A nanobody against ribosomal protein bL25

The target is the L25 domain of large ribosomal subunit protein bL25, from an unclassified cyanobacterium: MAAPTAQEISNKLEMFERDTTITPRKIRSIGLIPATIYGKHFEPMSIQVNAHDFQLMLQRGIRNFELNGCGKTIEAKVHQLQKVSTKEQVLHAEFLVTGK

The binder is a nanobody (VHH) of 121 residues, with this starting sequence: QVQLQESGGGLVQAGGSLRLSCAASGTLSSSSFMGWYRQAPGKEREFVAAINYDGRTAYADSVKGRFTISRDNAKNTVYLQMNSLKPEDTAVYYCAVLGYIPSDGNSYRYWGQGTQVTVSS

A model of the two together, with the target as the first chain:
């Protein structure tokens, strides 16, 4: 019996411009996580991502992401996560650019 | 792609109420949220309220308890019920959508043209 075909587990994650007029606490309350993208020869970007989708992808072991949004497609890996120390809730993520 | 049409603005006395509507045409991503911002003359645009696709909400402290945001997913429409209006609520109110994924595969923020709300003392 063939194992179920593992359809490509999507590593695509929608990103949005970080709105600095909204506090991180309020951003999280509507189900988003603030994040930063940085890298060598890359102008740092402040973004926000869907909390449920991101946390589920992390739970499934995904650490390399294709970030789509803000008019760009950026390949990046999770470099750091800030979490509530006793919970799986992610407060902030840092993505390191991996592609050119 | 996404077009936003605000309605419901107008002139109202302090203590009164108005209900703003914003209808979005086009396809919204499952990660999208819709919201309202406002800009008074000579001031920077400020956040008022937002609602995520799954119905979670956030409000600016200055409007919490007085304003209520809601959405009708079947109509792709967001509403802002504004009660107990004050003169300082006078502004142009802009609808915004964040998270539209169009044919180019990228997500953008879109703004409406704005609707004037004027609260007289």
């Amino acid at each position: 019996m063939a194992a179920p075909t593992a359809q490509e587990i999507s590593n695509k994650l929608e990103m949005f411009e970080r709105d600095t007029t909204i506090t991180p606490r309020k951003i999280r309350s509507i189900g988003l996580i603030p994040a930063t993208i940085y890298g060598k020869h890359f102008e740092p970007m402040s973004i926000q991502v869907n909390a449920h989708d991101f946390q589920l992808m992390l739970q499934r072991g995904i650490r390399n992401f294709e970030l789509n949004g803000c008019g760009k497609t950026i390949e990046a890996k999770v470099h750091q996560l800030q979490k509530v120390s006793t919970k799986e809730q992610v407060l902030h993520a840092e993505f390191l650019v991996t592609g050119k | 792609q996404v077009q936003l049409q605000e309605s419901g603005g107008g002139l109202v006395q302090a203590g009164g109420s108005l209900r703003l509507s914003c209808a979005a045409s086009g396809t919204l991503s499952s990660s999208s949220f819709m919201g309202w911002y406002r800009q008074a003359p000579g001031k920077e645009r400020e956040f008022v309220a937002a609602i995520n696709y799954d119905g979670r909400t956030a409000y600016a402290d200055s409007v919490k308890g007085r304003f209520t945001i809601s959405r009708d997913n079947a109509k792709n429409t967001v509403y802002l019920q504004m009660n107990s209006l004050k003169p300082e609520d006078t502004a142009v109110y802009y609808c915004a959508v964040l998270g539209y994924i169009p044919s180019d595969g990228n997500s953008y923020r879109y703004w409406g043209q704005g609707t004037q709300v004027t609260v007289s003392s």

Residues are numbered sequentially along each chain, not by an antibody scheme. No experiment stands behind the structures or binding outcomes described here; all are predictions.

The site spans several elements of the target. A strand and the loop after it present Glu14, Phe16, Asp19 and Ile22. A helix carries Lys26 and Ile30, with Leu32 just beyond, and a turn runs from Gly69 to Lys72. The binder's CDR1 meets Glu14, Phe16, Ile30 and Leu32, CDR2 lies against Ile30, and CDR3 reaches Glu14, Phe16, Asp19 and the turn. From the binder's framework, Tyr37 hydrogen-bonds to Asp19, Phe47 rests on Ile22, and Asp61 forms a salt bridge with Lys26. Each trial is compared with the parent sequence, meaning the best design up to that point.

The first trial combines S31V and N52I. Ser31, in CDR1, touches the target's Phe16, while Asn52, in CDR2, lies against the target's Ile30 and hydrogen-bonds to its backbone. The complex formed with both mutations is predicted to be far looser than with the parent sequence, and no reliable binding geometry emerges. Isoleucine cannot make the side-chain hydrogen bond of asparagine, which may be the cause, although the valine could also contribute.

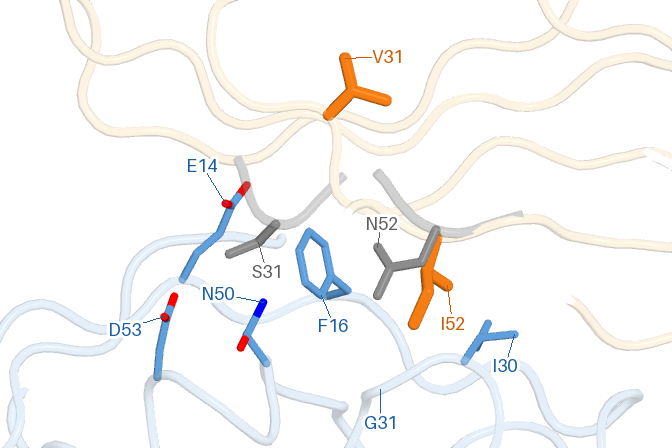
S31V and N52I near target Phe16 and Ile30, with old side chains in gray, new ones in orange and target residues in blue. In every panel, a dashed line is a polar contact in that particular model; the discussion ignores those that don't recur across predictions.

Next come G105R and S107T, both in CDR3. Gly105 only grazes the target's Asn68. Ser107 contacts and hydrogen-bonds to the target's Glu14, and shares a main-chain hydrogen bond with its Cys70. With these mutations applied, predicted binding is enhanced, and both enter the parent sequence. Arg105 now lies against Asn68, while Thr107 hydrogen-bonds to the backbone of Met15 and Cys70 and touches Phe16 and Gly69. The binder's Asn106 gains a bond to the Cys70 backbone but loses its packing against Gly71, and the binder's Ser29 gives up a bond to Glu14. The loop appears better seated, though this trial cannot divide the credit.

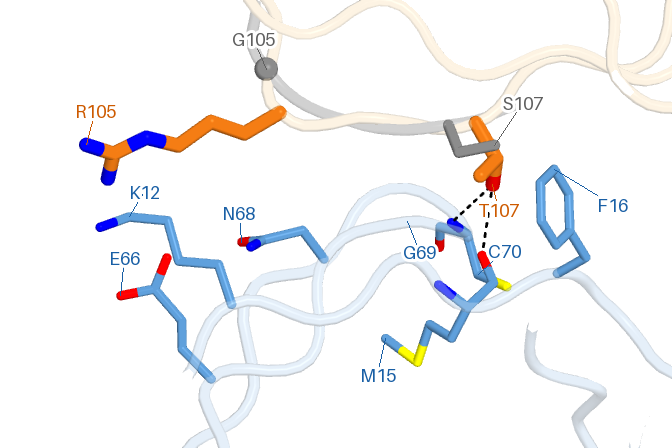
G105R and S107T beside target Met15, Phe16, Asn68, Gly69 and Cys70.

N52D changes only the CDR2 asparagine that bonds to the backbone of the target's Ile30. Predicted affinity turns out far lower, and the binder cannot be placed with any certainty. Aspartate has nearly the shape of asparagine but lacks its amide NH2. If the partner is a backbone carbonyl, as seems likely, the mutation replaces a hydrogen-bond donor with a negative charge facing an oxygen.

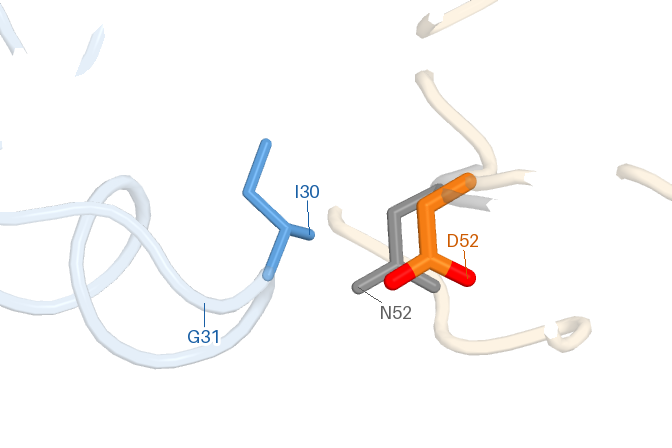
N52D next to target Ile30 and Gly31.

F33W enlarges a CDR1 ring that rests on the target's Ile30 and Leu32. The variant is predicted to bind much less strongly than the parent sequence, and has no well-defined position on the target. Tryptophan keeps the aromatic character, so the probable difficulty is shape: its fused rings may be too broad for the space beside these two aliphatic side chains.

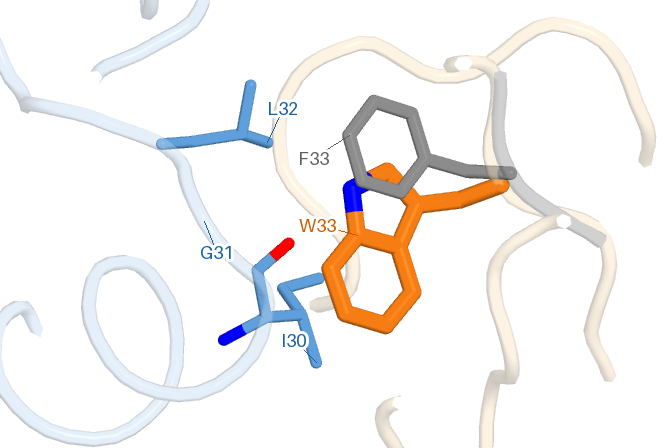
F33W beside target Ile30, Gly31 and Leu32.

R56I and N106D are tried together. Arg56, in CDR2, leans on the target's Ile30, and Asn106, in CDR3, hydrogen-bonds to the backbone of its Cys70 and Gly71. The model indicates that the pair greatly weakens the interface, leaving the arrangement of the complex unresolved. Aspartate may be a poor partner for the carbonyls of the turn, and isoleucine lacks the reach and polar tip of arginine. Either change could be responsible.

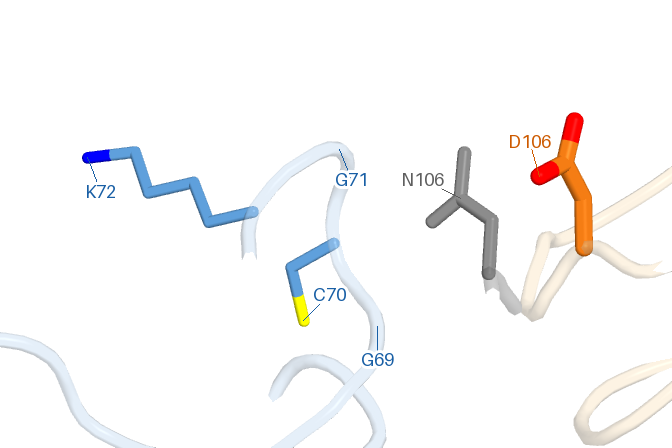
N106D at the target turn from Gly69 to Lys72.

N52E puts a longer, acidic side chain in place of the binder asparagine bonded to the target's Ile30. With glutamate swapped in, the nanobody is expected to be a far weaker binder, and no dependable complex is found. Like aspartate, charged glutamate has no side-chain hydrogen to donate, and an extra methylene evidently does not compensate.

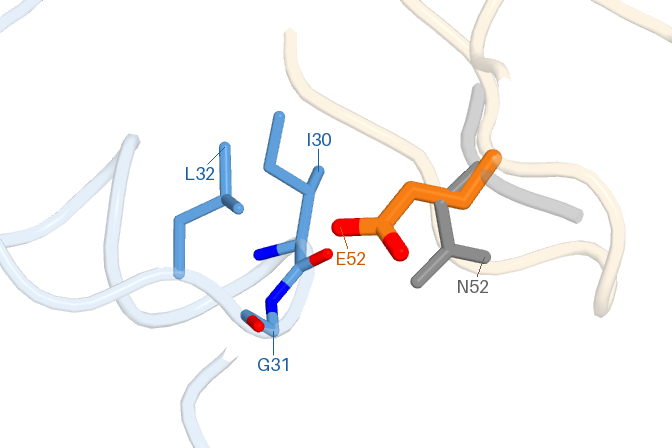
N52E near target Ile30, Gly31 and Leu32.

A58P alters a small CDR2 residue that touches the target's Lys26. The complex bearing proline is likely to be much looser than with the parent sequence, and its geometry is uncertain. Proline removes a backbone NH and restricts the main chain, so it may distort the stretch of the binder that faces the target's helix.

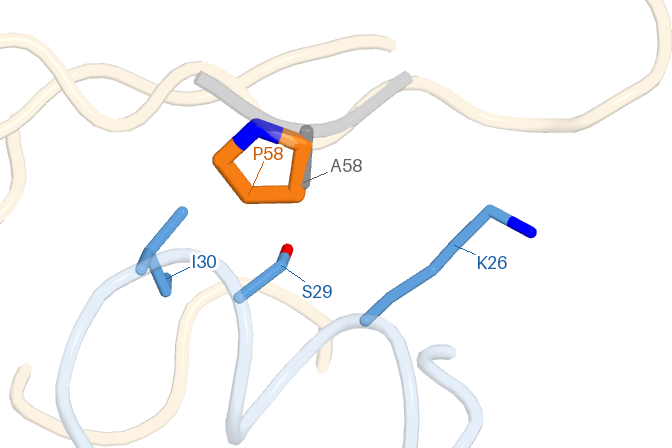
A58P facing target Lys26, Ser29 and Ile30.

G99A and Y100H change neighbors in CDR3. Gly99 makes only glancing contact with the target's Phe16, and Tyr100 lies against its Glu14. With both applied, binding is predicted to be sharply reduced, and the binder finds no convincing placement. The smaller, more polar histidine may cover the target less well than tyrosine, but its effect cannot be separated from that of the alanine.

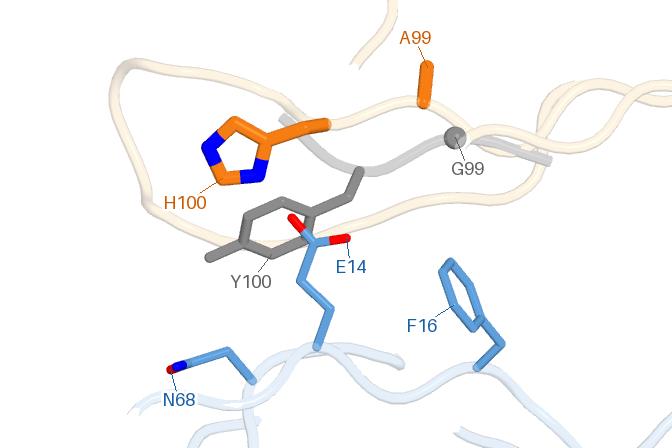
G99A and Y100H near target Glu14, Phe16 and Asn68.

T107I concerns the CDR3 threonine that bonds to the backbone of the target's Met15 and Cys70 and touches its Phe16 and Gly69. Computed affinity turns out far lower, with no trustworthy bound structure. Isoleucine retains the branching of threonine but has an ethyl group in place of the hydroxyl. This suggests that nonpolar bulk cannot stand in for a hydrogen-bonding group so close to the target's main chain.

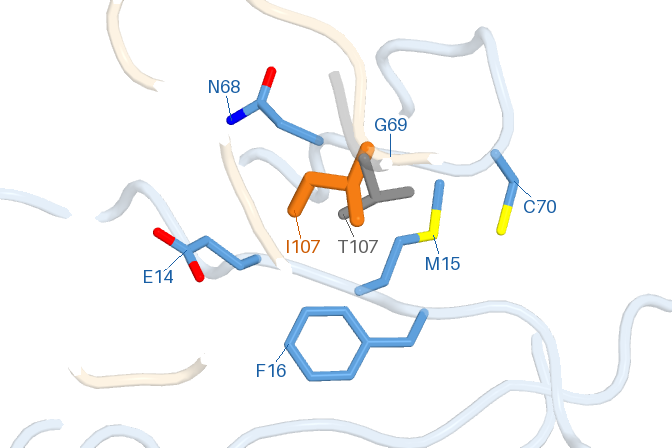
T107I among target Met15, Phe16, Gly69 and Cys70.

A58R replaces the binder alanine beside the target's Lys26 with a long, basic residue. This variant is predicted to bind far less strongly than the parent sequence, and its docking is ill defined. Arginine would crowd the helix and bring positive charge near the lysine. Taken with the proline result, this points to a position that needs a small residue with an ordinary backbone.

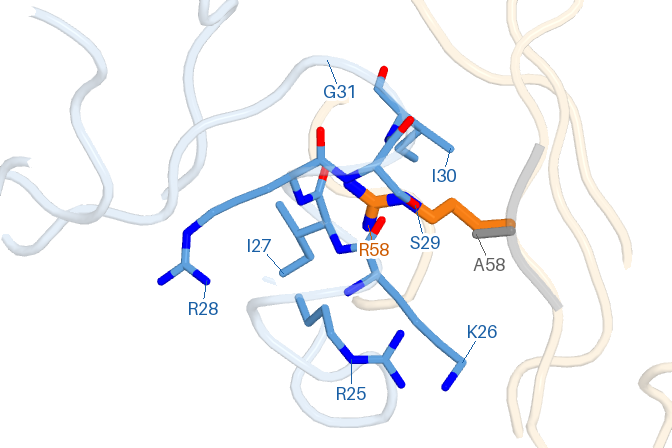
A58R against the target helix around Arg25, Lys26 and Ile30.

R105E reverses the charge of the CDR3 arginine lying along the target's Asn68. According to the model, the mutation severely weakens the interface, and no clear binding mode remains. Repulsion from the target's nearby Glu66 is one possibility, but its Lys12 is also close, so charge alone is an uncertain explanation.

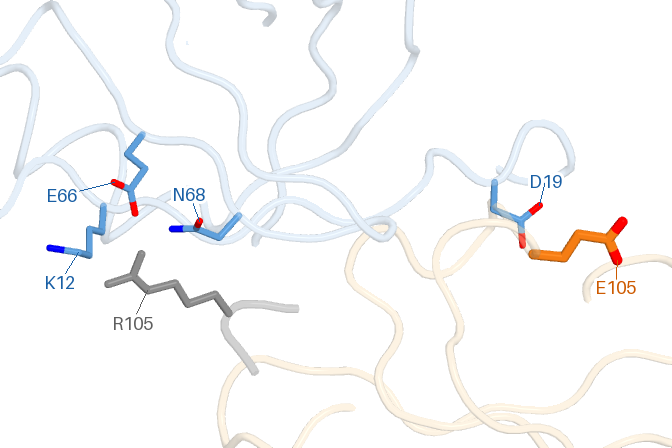
R105E near target Lys12, Glu66 and Asn68.

S31R lengthens a CDR1 serine that, in the current parent sequence, has no persistent contact with the target. With arginine swapped in, the nanobody is predicted to be a stronger binder, and the mutation is kept. Arg31 forms a salt bridge with the target's Asp53. The gain probably comes from reaching a charge that serine was too short to engage, with no established contact given up in exchange.

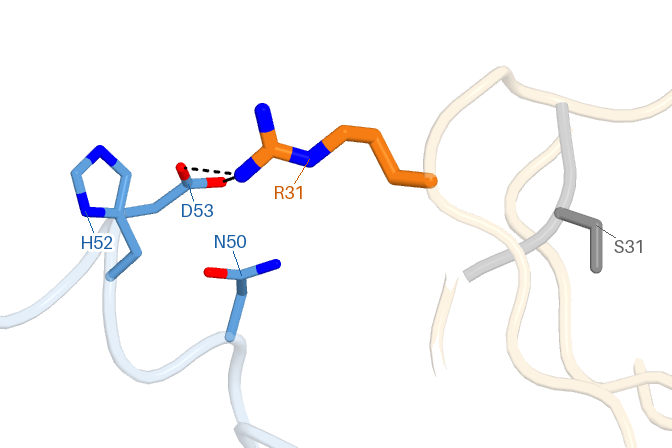
S31R beside target Asn50, His52 and Asp53.

L98I and N106L are paired in CDR3. Leu98 rests on the target's Phe16, while Asn106 touches its Gly69 and bonds to the backbone of Cys70 and Gly71. The modelled complex is far looser than with the parent sequence, and cannot be assigned a reliable structure. Leucine has no polar side-chain group to offer the turn, and isoleucine at 98 moves a branch toward the backbone, which may spoil the fit to Phe16. Both replacements of Asn106 have come with a second mutation, so its importance remains an inference.

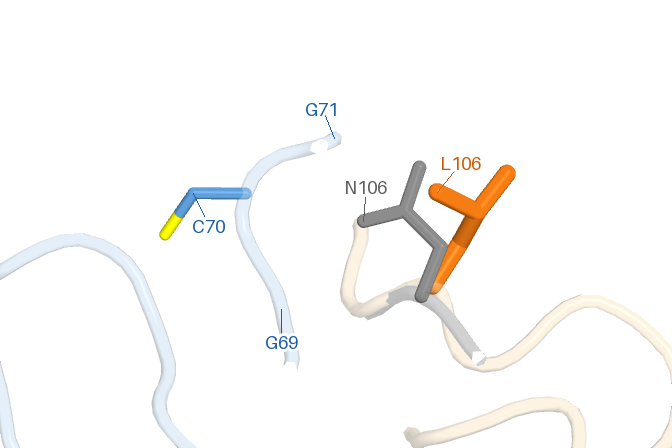
N106L beside target Gly69, Cys70 and Gly71.

R105T shortens the binder's Arg105, which now only brushes the target's Asn68, Gly69 and Thr73. With threonine in place, binding is presumably much reduced, and the binder's position becomes doubtful. Such light contacts do not explain so large a loss. Since both glutamate and threonine fare poorly here, arginine may contribute through its charge or through the conformation of the loop.

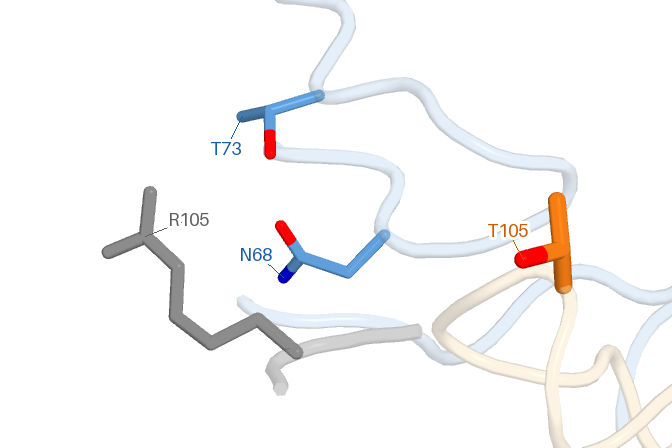
R105T near target Asn68 and Thr73.

N52M offers a flexible, uncharged side chain in place of the binder asparagine that touches and bonds to the target's Ile30. Predicted affinity turns out lower. The complex is still defined, with Met52 against the target's Leu32, but the backbone hydrogen bond is gone. The loss is milder than with the acids, probably because methionine adds no charge and recovers some packing. Every replacement tried here lacks the amide donor, and none matches asparagine.

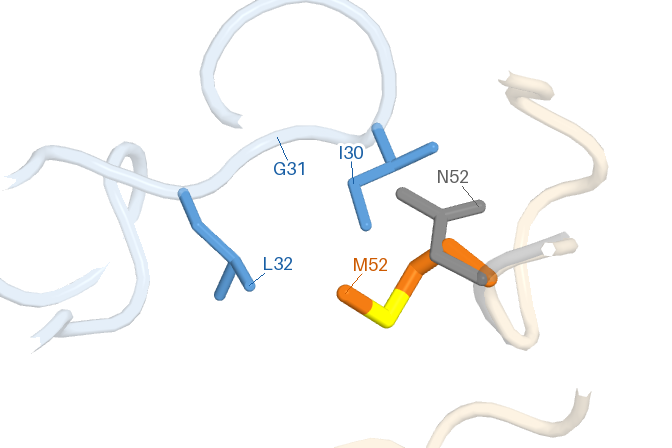
N52M beside target Ile30, Gly31 and Leu32.

F33Y adds a hydroxyl to the CDR1 ring that lies on the target's Ile30 and Leu32. The variant is predicted to bind more strongly than the parent sequence and takes its place. Tyr33 keeps the contact with Leu32, touches Phe16 instead of Ile30, and hydrogen-bonds to the target's Asn50. Unlike tryptophan, tyrosine preserves the width of the ring, which apparently lets it fit the hydrophobic patch while reaching a polar partner at the edge.

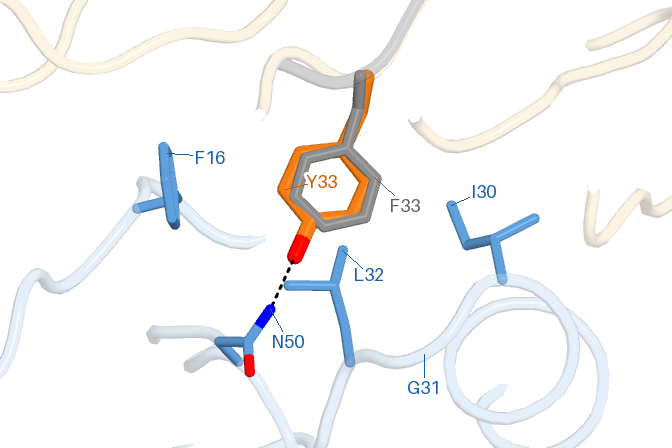
F33Y among target Phe16, Ile30, Leu32 and Asn50.

T107S restores the starting residue at this CDR3 position. Thr107 bonds to the backbone of the target's Met15 and Cys70 and nestles against Met15, Phe16 and Gly69. The model has the mutation weakening the interface by a wide margin. Ser107 keeps the bond to Met15 and touches Glu14, but loses the Cys70 bond and the threonine's packing. Alongside the isoleucine result, this suggests that both groups of threonine matter, the hydroxyl for bonding and the methyl for filling space and orienting the side chain.

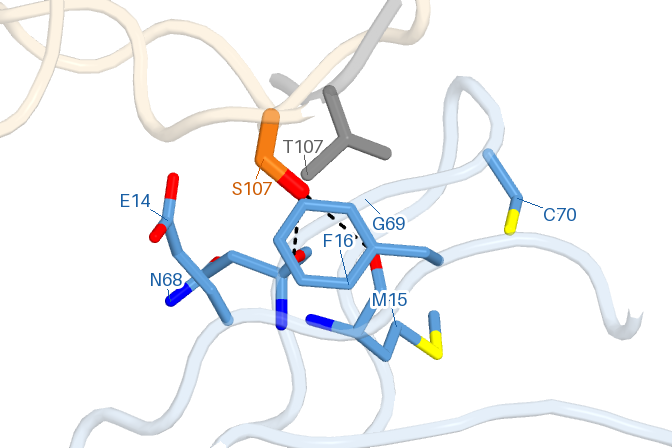
T107S among target Glu14, Met15, Phe16 and Cys70.

G99F places a large ring at the CDR3 glycine that just skims the target's Phe16. With phenylalanine swapped in, the nanobody is expected to be a stronger binder, and the mutation is retained. Phe99 itself still has little contact with Phe16, and the changes appear elsewhere. The binder's Arg31 gains a salt bridge with the target's Glu14, and its Tyr100 and Arg105 settle against Asn68, while Thr107 loses its packing against Met15. The benefit therefore seems indirect, perhaps through the shape of CDR3. It also shows that glycine is not required here, which casts more suspicion on Y100H in the earlier pair.

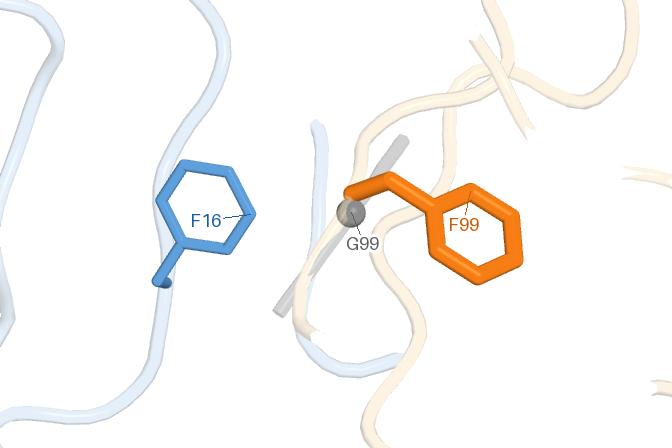
G99F near target Phe16.

The best design overall carries S31R, F33Y, G99F, G105R and S107T. It is predicted to bind far better than the starting design, with a confidently modelled interface, and its sequence is: QVQLQESGGGLVQAGGSLRLSCAASGTLSSRSYMGWYRQAPGKEREFVAAINYDGRTAYADSVKGRFTISRDNAKNTVYLQMNSLKPEDTAVYYCAVLFYIPSDRNTYRYWGQGTQVTVSS

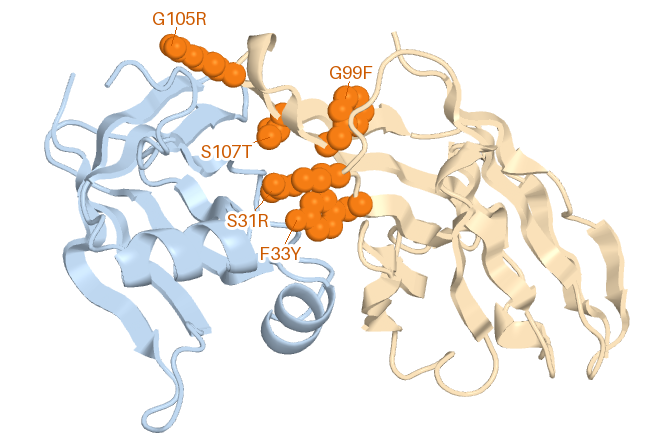
The final complex, with the target in pale blue, the binder in pale orange and the side chains that differ from the start as orange spheres.

The predictions favor a binder that covers this target's hydrophobic residues with closely fitted side chains and bonds to its exposed backbone. Binder Tyr33 and Leu98 cover the target's Phe16, with the tyrosine also reaching Leu32 and Asn50. The backbone bonds come from asparagine at 52 to Ile30, threonine at 107 to Met15 and Cys70, and asparagine at 106 to Cys70 and Gly71. The first two of these binder residues are supported by single mutations, the third only by paired ones.

Around this core, the predictions favor arginine at 31 to engage the target's Glu14 and Asp53, a small alanine at 58 facing Lys26, and phenylalanine at 99, probably to shape the loop. Arginine at 105 is preferred to glutamate or threonine, even though it sits near the target's Lys12. Binder Tyr100 against Glu14 and Asn68, Arg56 bonded to the backbone of Arg28 and Ser29, and the framework contacts of Tyr37, Phe47 and Asp61 persist in the best design, but none is tested alone. The changes to avoid, on these predictions, are acidic or nonpolar replacements for the residues that bond to backbone, serine at 107, tryptophan at 33, and proline or arginine at 58.